Client: A phenylalanine sits on one helix of this site, with methionines and glutamines nearby. The target is an SCP-2 sterol transfer family protein from Acidimicrobiales: MLASSAAWGRAEPIERPDMAHEFFSDDWIAAVESMRDEAPEPNDVVKDVVINLVVTDTPFGERHAHLAGGLLEQGLDDGAPTTMTMPYDAARLLFIDQDQQATTQAFLTGRIKVTGDMMVLMKLQTAPPPTAEQAAFQERIKALTI

The starting design is an 80-residue minibinder: SDEELAERLYEIWKALSEIQKELSRLIEKHPTGEEGEEYYRLYLAVREIRNEVLFELYKVTFRIQRREERGEGGEEEEEE

A model of the two together, with the target as the first chain:
């Protein structure tokens, strides 16, 4: 049995492997959700936005999630006004690679589809650039993703 | 056609994106003083125009998507 770490003066942490996880695997989702308390504050444009995500053609079947205040949560939120549907590789371009030009082209060619209230997405375009803390958080997510 | 319009708006958006990048580089090289302030004002103006072009692009793209959703079944073509 491995020696337990000293618990004195420390909250009971949830152990997380430092290993990377496949994008949208169960382990990836759990890792991303475990980081939610470390996320920087979202800006005022993003903080009240909820968008459903349907990611098709993943190695794990169709995956359902939603963004709430810029943070990923598992499952669809019935109250969300907007749903984005896209294949696995387009989701990687958008969320991991952050390739704005490729993402916009995926949208133009219909690979990313939007149903419901498209004005929610238009409002997100007015958000300020990420802060240094927000960029660092995104780099942590990118580093744990294969 | 809407498809041609979307393609033209996308090319305009890409061109504006490159201008914005060049202005960012000028701001970095002139971080203080009157020149930096002028480049920053130009950057903000270009960003505003780029956002408006993207908004138009999305409107056209959503129009295409809605048309495809309604006509995706061959039922509309079968009327003919």
């Amino acid at each position: 049995m491995l020696a337990s770490s000293a618990a004195w003066g420390r909250a009971e942490p949830i152990e997380r492997p430092d290993m990377a996880h496949e994008f949208f695997s169960d382990d990836w989702i759990a890792a991303v959700e475990s980081m939610r308390d470390e996320a920087p504050e979202p800006n005022d444009v993003v903080k009240d936005v909820v968008i459903n995500l349907v990611v098709t053609d993943t190695p794990f079947g169709e995956r359902h999630a939603h963004l709430a205040g810029g943070l990923l949560e598992q499952g669809l939120d019935d109250g969300a006004p907007t749903t984005m549907t896209m294949p696995y590789d387009a989701a990687r371009l958008l969320f991991i690679d952050q390739d704005q030009q490729a993402t916009t082209q995926a949208f133009l060619t219909g690979r990313i589809k939007v149903t419901g209230d498209m004005m929610v997405l238009m409002k997100l375009q007015t958000a300020p650039p990420p802060t240094a803390e927000q960029a660092a958080f995104q780099e942590r997510i990118k580093a744990l993703t294969i | 056609s809407d498809e041609e319009l979307a393609e033209r708006l996308y090319e305009i958006w890409k061109a504006l994106s490159e201008i914005q990048k060049e202005l960012s580089r000028l701001i970095e090289k002139h971080p203080t003083g009157e020149e930096g302030e002028e480049y920053y004002r130009l950057y903000l103006a270009v960003r505003e125009i780029r956002n408006e072009v993207l908004f138009e692009l999305y409107k056209v793209t959503f129009r295409i998507q809605r048309r495809e959703e309604r006509g995706e079944g061959g039922e509309e073509e079968e009327e003919e």

Consultant: That is the target's Phe107. Every residue we discuss from 100 upward is the target's, and lower numbers belong to the binder's first and second helices. All structures and binding effects here are computed predictions, not measurements.

Client: Is Arg50Gln/Asn51Gln/Gln65Glu an upgrade?

Consultant: No, a predicted downgrade, so the starting design remains the current lead. In it, Arg50 hydrogen-bonds to target Gln100, and Gln65 to the backbone of Ile112 and Val114. Glutamate lacks glutamine's hydrogen-bond donor, which may matter, but the variant has no reliable bound model.

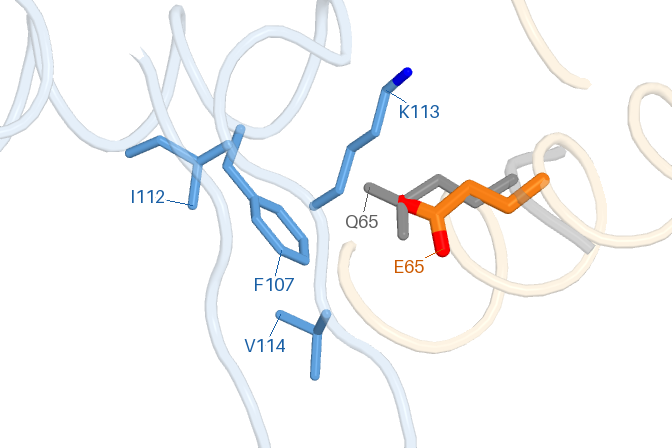
Gln65Glu overlaid on the earlier pose, with the old side chain gray, the new one orange, and target Phe107, Ile112, Lys113 and Val114 blue. Only one of the repeated predictions is pictured each time, with dashes for its possible hydrogen bonds; the description keeps to bonds found in a majority of the models.

Client: Would Tyr10Phe/Asn51Thr bind less well than the current lead?

Consultant: No, it is predicted to bind better, and both substitutions carry forward. Removing the hydroxyl costs this first-helix ring its hydrogen bonds to Gln105 and the Gln101 backbone, yet Phe10 rests against both residues, plus Thr104 and Leu108. Packing may matter more than those bonds, though Thr51, which only grazes Gln125, could contribute.

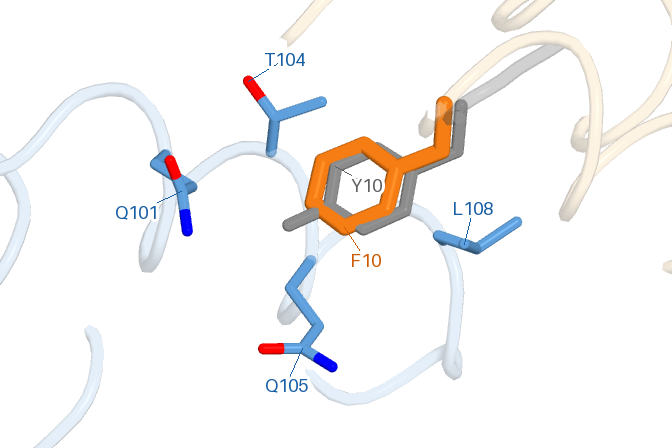
Tyr10Phe beside target Gln101, Thr104, Gln105 and Leu108.

Client: True or false: Lys14Ile/Gln65Glu would outperform the current lead.

Consultant: False, it is predicted to underperform badly. In the lead, Lys14 lies against Gln101, while Gln65 only brushes the region around Ile112. The variant cannot be placed with confidence, so the cause stays unclear.

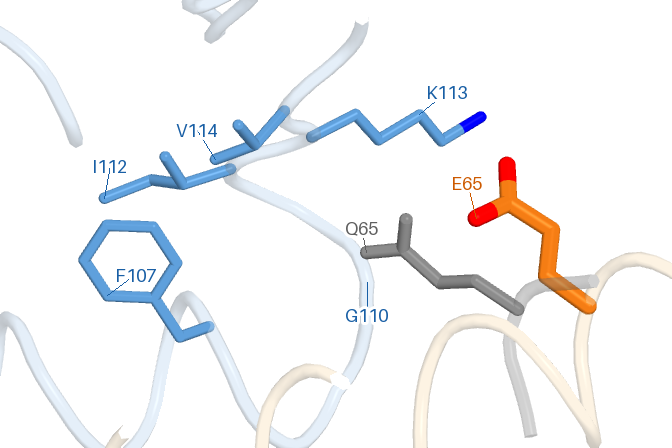
Gln65Glu near target Phe107, Gly110, Ile112, Lys113 and Val114.

Client: Does Arg47Phe/Leu54Thr/Phe62Leu/Gln65Met make the binder stickier?

Consultant: No, far less sticky, by prediction. The lead sets Leu54 against Gln125 and Phe62 against Val114 and Met118. Smaller side chains could leave gaps there, but with four substitutions and no dependable structure, that is conjecture.

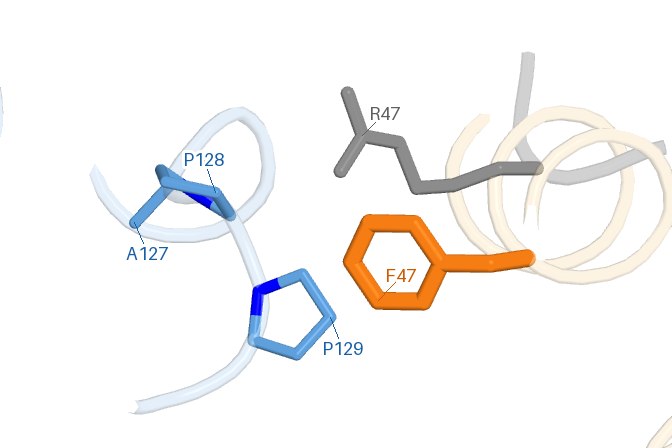
Arg47Phe beside target Ala127, Pro128 and Pro129.

Client: How should Glu48Lys/Tyr58Leu/Thr61Ile rank against the current lead?

Consultant: Above it in predicted binding, so all three are kept. Ile61 meets Phe107 and Leu108 as threonine did, but is wholly nonpolar, which plausibly suits them better. Leu58 gives up Phe107, keeps Met122 and adds Gln125, while position 48 still has no lasting contact. Elsewhere, Lys59 and Phe62 reach Met122, and Gln65 regains its bond to the Ile112 backbone. The credit cannot be divided.

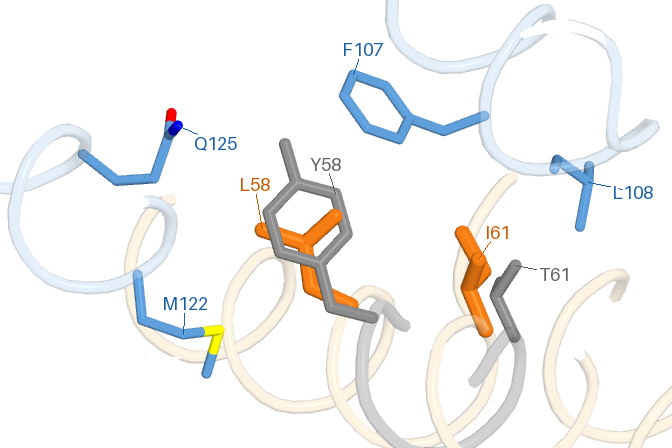
Tyr58Leu/Thr61Ile with target Phe107, Leu108, Met122 and Gln125.

Client: Is Lys14Asn/Phe55Ala/Glu69Arg expected to enhance or reduce affinity?

Consultant: It is expected to reduce it sharply. Phe55 covers Met122, Gln125 and Thr126, whereas alanine hardly reaches Met122. Asn14 retains only a trace of the Gln101 contact, and Arg69 loses a faint one with Thr115. Lost packing on both helices is a likely explanation.

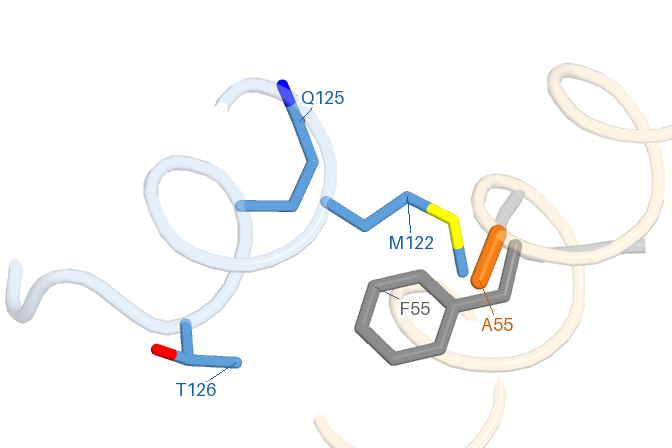
Phe55Ala facing target Met122, Gln125 and Thr126.

Client: Is Leu54Asp/Leu58Lys/Arg66Asn/Glu69Val an upgrade?

Consultant: No, a computed downgrade. Asp54 largely lets go of Gln125, and Lys58 brings a charge beside Phe107 and Met122, where shedding water is probably costly. Positions 66 and 69 stay marginal, and the binder's Trp13 loses Thr104.

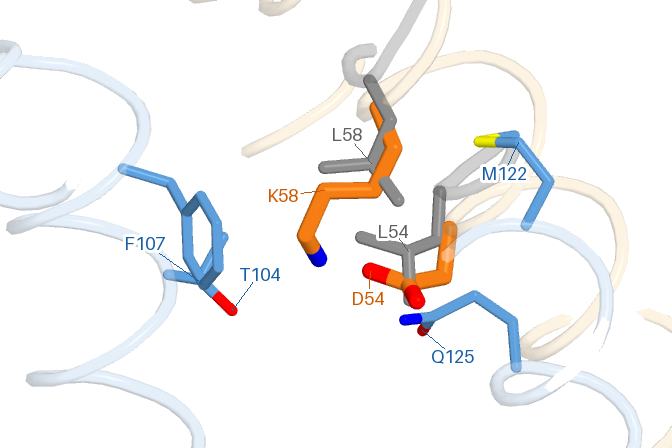
Leu54Asp/Leu58Lys with target Thr104, Phe107, Met122 and Gln125.

Client: Would Phe10Ser/Phe55Leu bind less well than the current lead?

Consultant: Yes, far less well, the predictions say. Serine merely skims Gln105 and Leu108 and loses Thr104. Leu55 keeps Met122 and Gln125 but drops Thr126. The missing ring at 10 seems the larger loss, and new contacts from Arg47 to Pro129 and Arg66 to Met118 do not compensate.

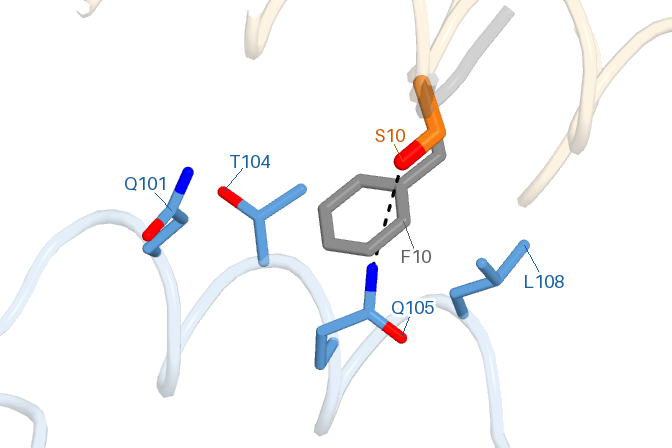
Phe10Ser beside target Gln101, Thr104, Gln105 and Leu108.

Client: True or false: Phe10Met/Gln65Met would outperform the current lead.

Consultant: False, its predicted binding falls far short, and its placement is uncertain. Methionine offers neither Phe10's flat face for Thr104, Gln105 and Leu108 nor Gln65's amide for the backbone of Ile112 and Val114. Either loss could be responsible.

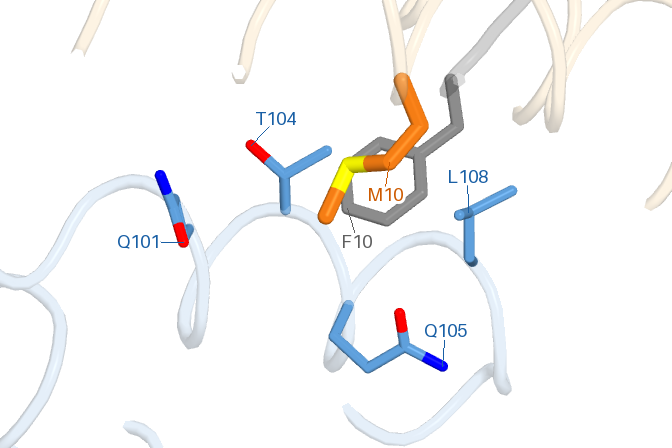
Phe10Met near target Gln101, Thr104, Gln105 and Leu108.

Client: Does Phe10Thr/Arg47Phe/Ile61Leu/Phe62Val make it stickier?

Consultant: No, it is modelled as much less sticky, with no trustworthy complex. The lead's Phe62 nestles among Phe107, Val114, Met118, Leu121 and Met122, a hydrophobic patch that valine is probably too short to fill. This round also removes the Phe10 ring and reshapes position 61, so no single cause stands out.

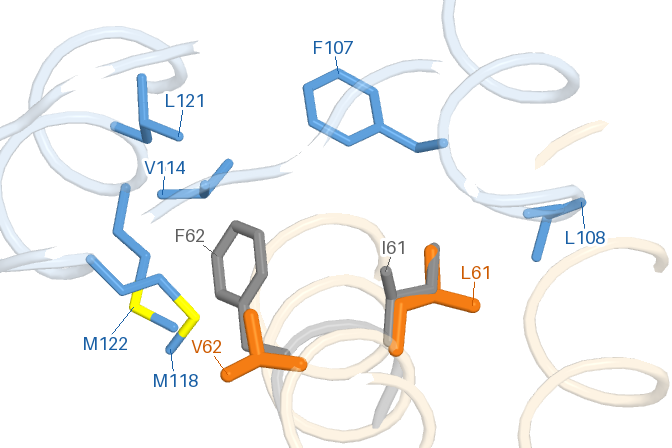
Ile61Leu/Phe62Val among target Phe107, Leu108, Val114, Met118, Leu121 and Met122.

Client: Where does Leu54Ala/Leu57Ile rank against the current lead?

Consultant: Below it in predicted binding. Ala54 still meets Gln125, and Ile57 loses only a glancing contact with Thr104. More changes on the first helix: Phe10 trades Gln105 and Leu108 for Gln100, and Trp13 loses Gln101, although Ala6 gains Leu108 and Lys14 bonds to Gln101. The leucines may help seat that helix.

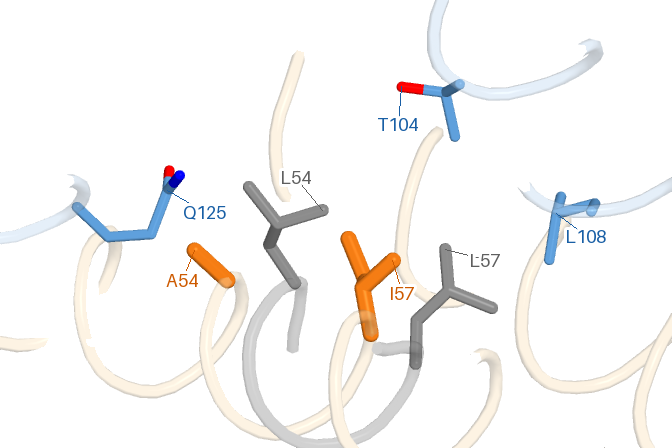
Leu54Ala/Leu57Ile with target Thr104, Leu108 and Gln125.

Client: Should we expect Trp13Val/Gln65Met to enhance or reduce affinity?

Consultant: Expect a large reduction. Trp13 spreads across Gln100, Gln101 and Thr104, a span valine is unlikely to cover, and methionine cannot reproduce Gln65's bonds to the target backbone. Both points are inferred from the lead, since the variant finds no convincing fit.

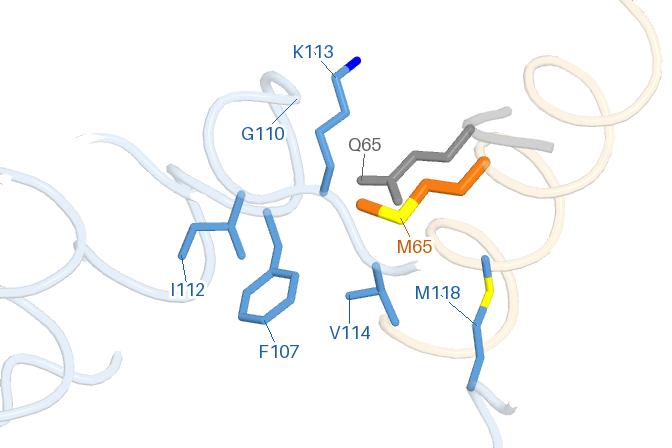
Gln65Met near target Phe107, Ile112, Lys113, Val114 and Met118.

Client: Is Glu7Ile/Trp13Ser/Phe55Val an upgrade?

Consultant: No, it is predicted to be a downgrade. Ser13 replaces tryptophan's broad packing with a hydrogen bond to Gln101, Val55 keeps only Met122, and Ile7 loses a light touch on Leu108. Arg47 gains Pro128, Pro129 and a bond to the Ala127 backbone, apparently too little to make up the difference.

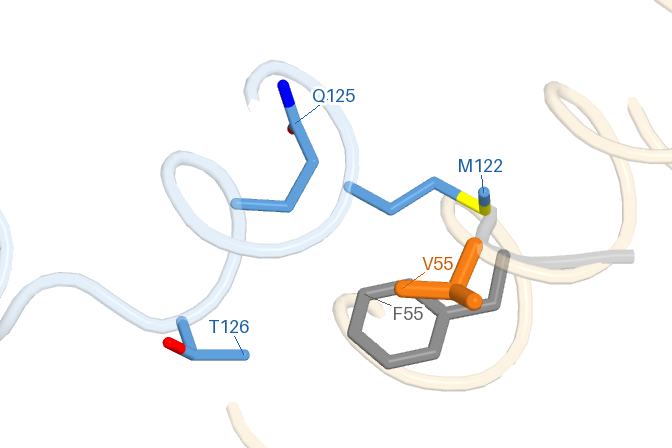
Phe55Val facing target Met122, Gln125 and Thr126.

Client: Would Lys14Ile/Arg47Ile/Phe62Leu bind less well than the current lead?

Consultant: Yes, its computed binding is far weaker. Leucine may underfill Phe62's hydrophobic patch, while the isoleucines replace long, charged side chains beside Gln101 and Pro129. Without a credible bound structure, contacts cannot settle which matters.

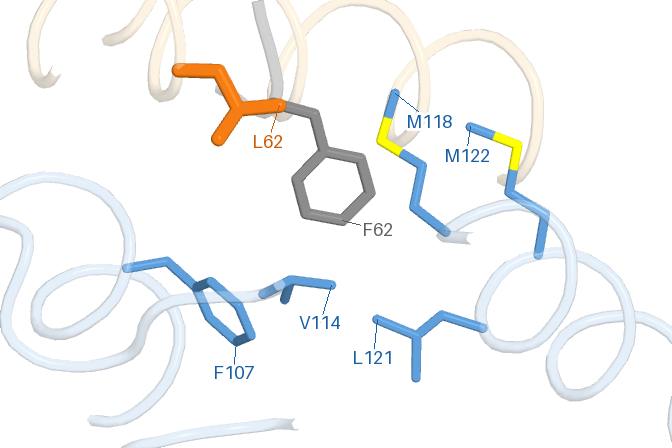
Phe62Leu among target Phe107, Val114, Met118, Leu121 and Met122.

Client: True or false: Trp13Tyr/Arg50Val/Glu68Tyr/Glu69Met would outperform the current lead.

Consultant: False, it is expected to underperform. Tyr13 keeps Gln101 and Thr104 but misses Gln100, and Val50 forfeits arginine's hydrogen bond to that same residue. Releasing Gln100 may outweigh a new bond from the binder's Glu18 to Gln101. Positions 68 and 69 make little contact either way.

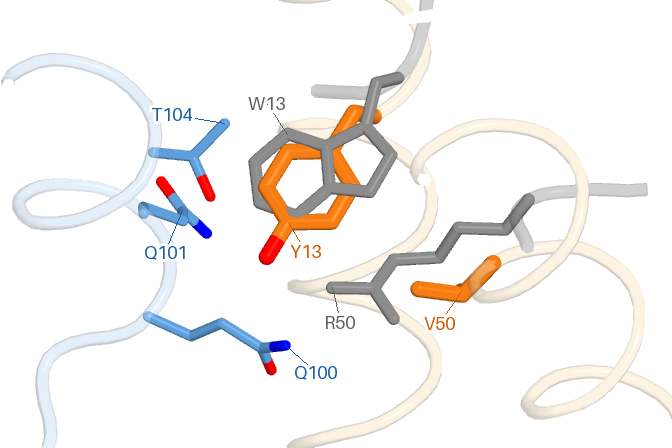
Trp13Tyr/Arg50Val beside target Gln100, Gln101 and Thr104.

Client: Does Glu7Arg/Leu16Val/Phe55Ile/Glu69Ala make the binder stickier?

Consultant: Yes, stickier in the predictions, and it becomes the current lead. Ile55 holds Met122 and Gln125 but not Thr126, while Arg7, Val16 and Ala69 have no consistent target contact. Arg66 gains Met118 as Leu58 loses Met122. These contacts do not clearly explain the gain, but they suggest that position 55 can do without a ring.

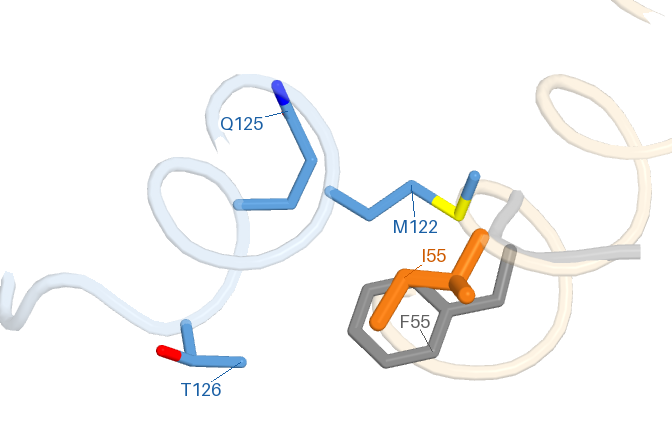
Phe55Ile facing target Met122, Gln125 and Thr126.

Client: How should Phe10Met/Gln65Ile rank against that lead?

Consultant: Far below it in predicted binding, so neither is kept. Isoleucine's side chain cannot hydrogen-bond to Ile112 or Val114, and flexible methionine may cover Thr104, Gln105 and Leu108 less well than a ring. The variant's position is too uncertain to confirm either.

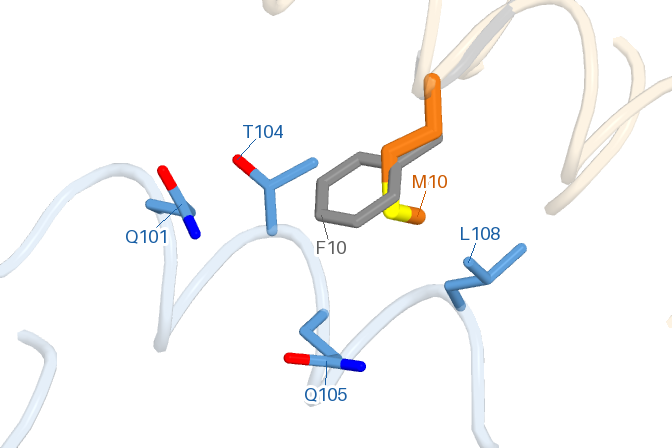
Phe10Met overlaid on the earlier pose, with target Gln101, Thr104, Gln105 and Leu108.

Client: Which design comes out best overall?

Consultant: The one carrying Glu7Arg/Tyr10Phe/Leu16Val/Glu48Lys/Asn51Thr/Phe55Ile/Tyr58Leu/Thr61Ile/Glu69Ala. It is predicted to bind far better than the start, and its interface is modelled with confidence. Its sequence is: SDEELARRLFEIWKAVSEIQKELSRLIEKHPTGEEGEEYYRLYLAVRKIRTEVLIELLKVIFRIQRREARGEGGEEEEEE

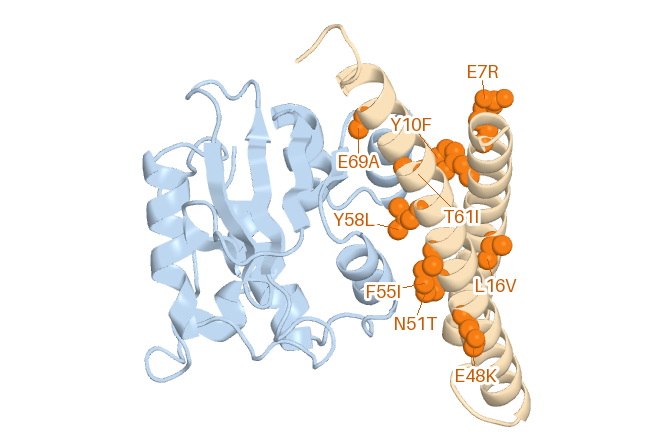
The whole final complex, with the target pale blue, the binder pale orange and side chains that differ from the start as orange spheres.

Client: So what does this target want from a binder?

Consultant: The predictions favor a hydrophobic center on the second helix. Phe62 occupies the patch formed by Phe107, Val114, Met118, Leu121 and Met122, with Ile61 against Phe107 and Leu108. Medium-sized nonpolar side chains at 54, 55 and 58 gather around Gln125, joined by Thr51, while Ile55 and Lys59 meet Met122. On the first helix, they favor broad aromatics, Phe10 and Trp13, lying along the target helix from Gln100 to Leu108.

Around that center, they favor long polar side chains: Gln65 bonding to the backbone of Ile112 and Val114, Arg50 bonding to Gln100, and Lys14 resting on Gln101. They argue against giving up the rings at 10, 13 or 62, replacing the amide at 65, putting charges at 54 and 58, or shrinking 55 to alanine or valine. Every round combines substitutions, so each of these preferences is an inference from the overall pattern.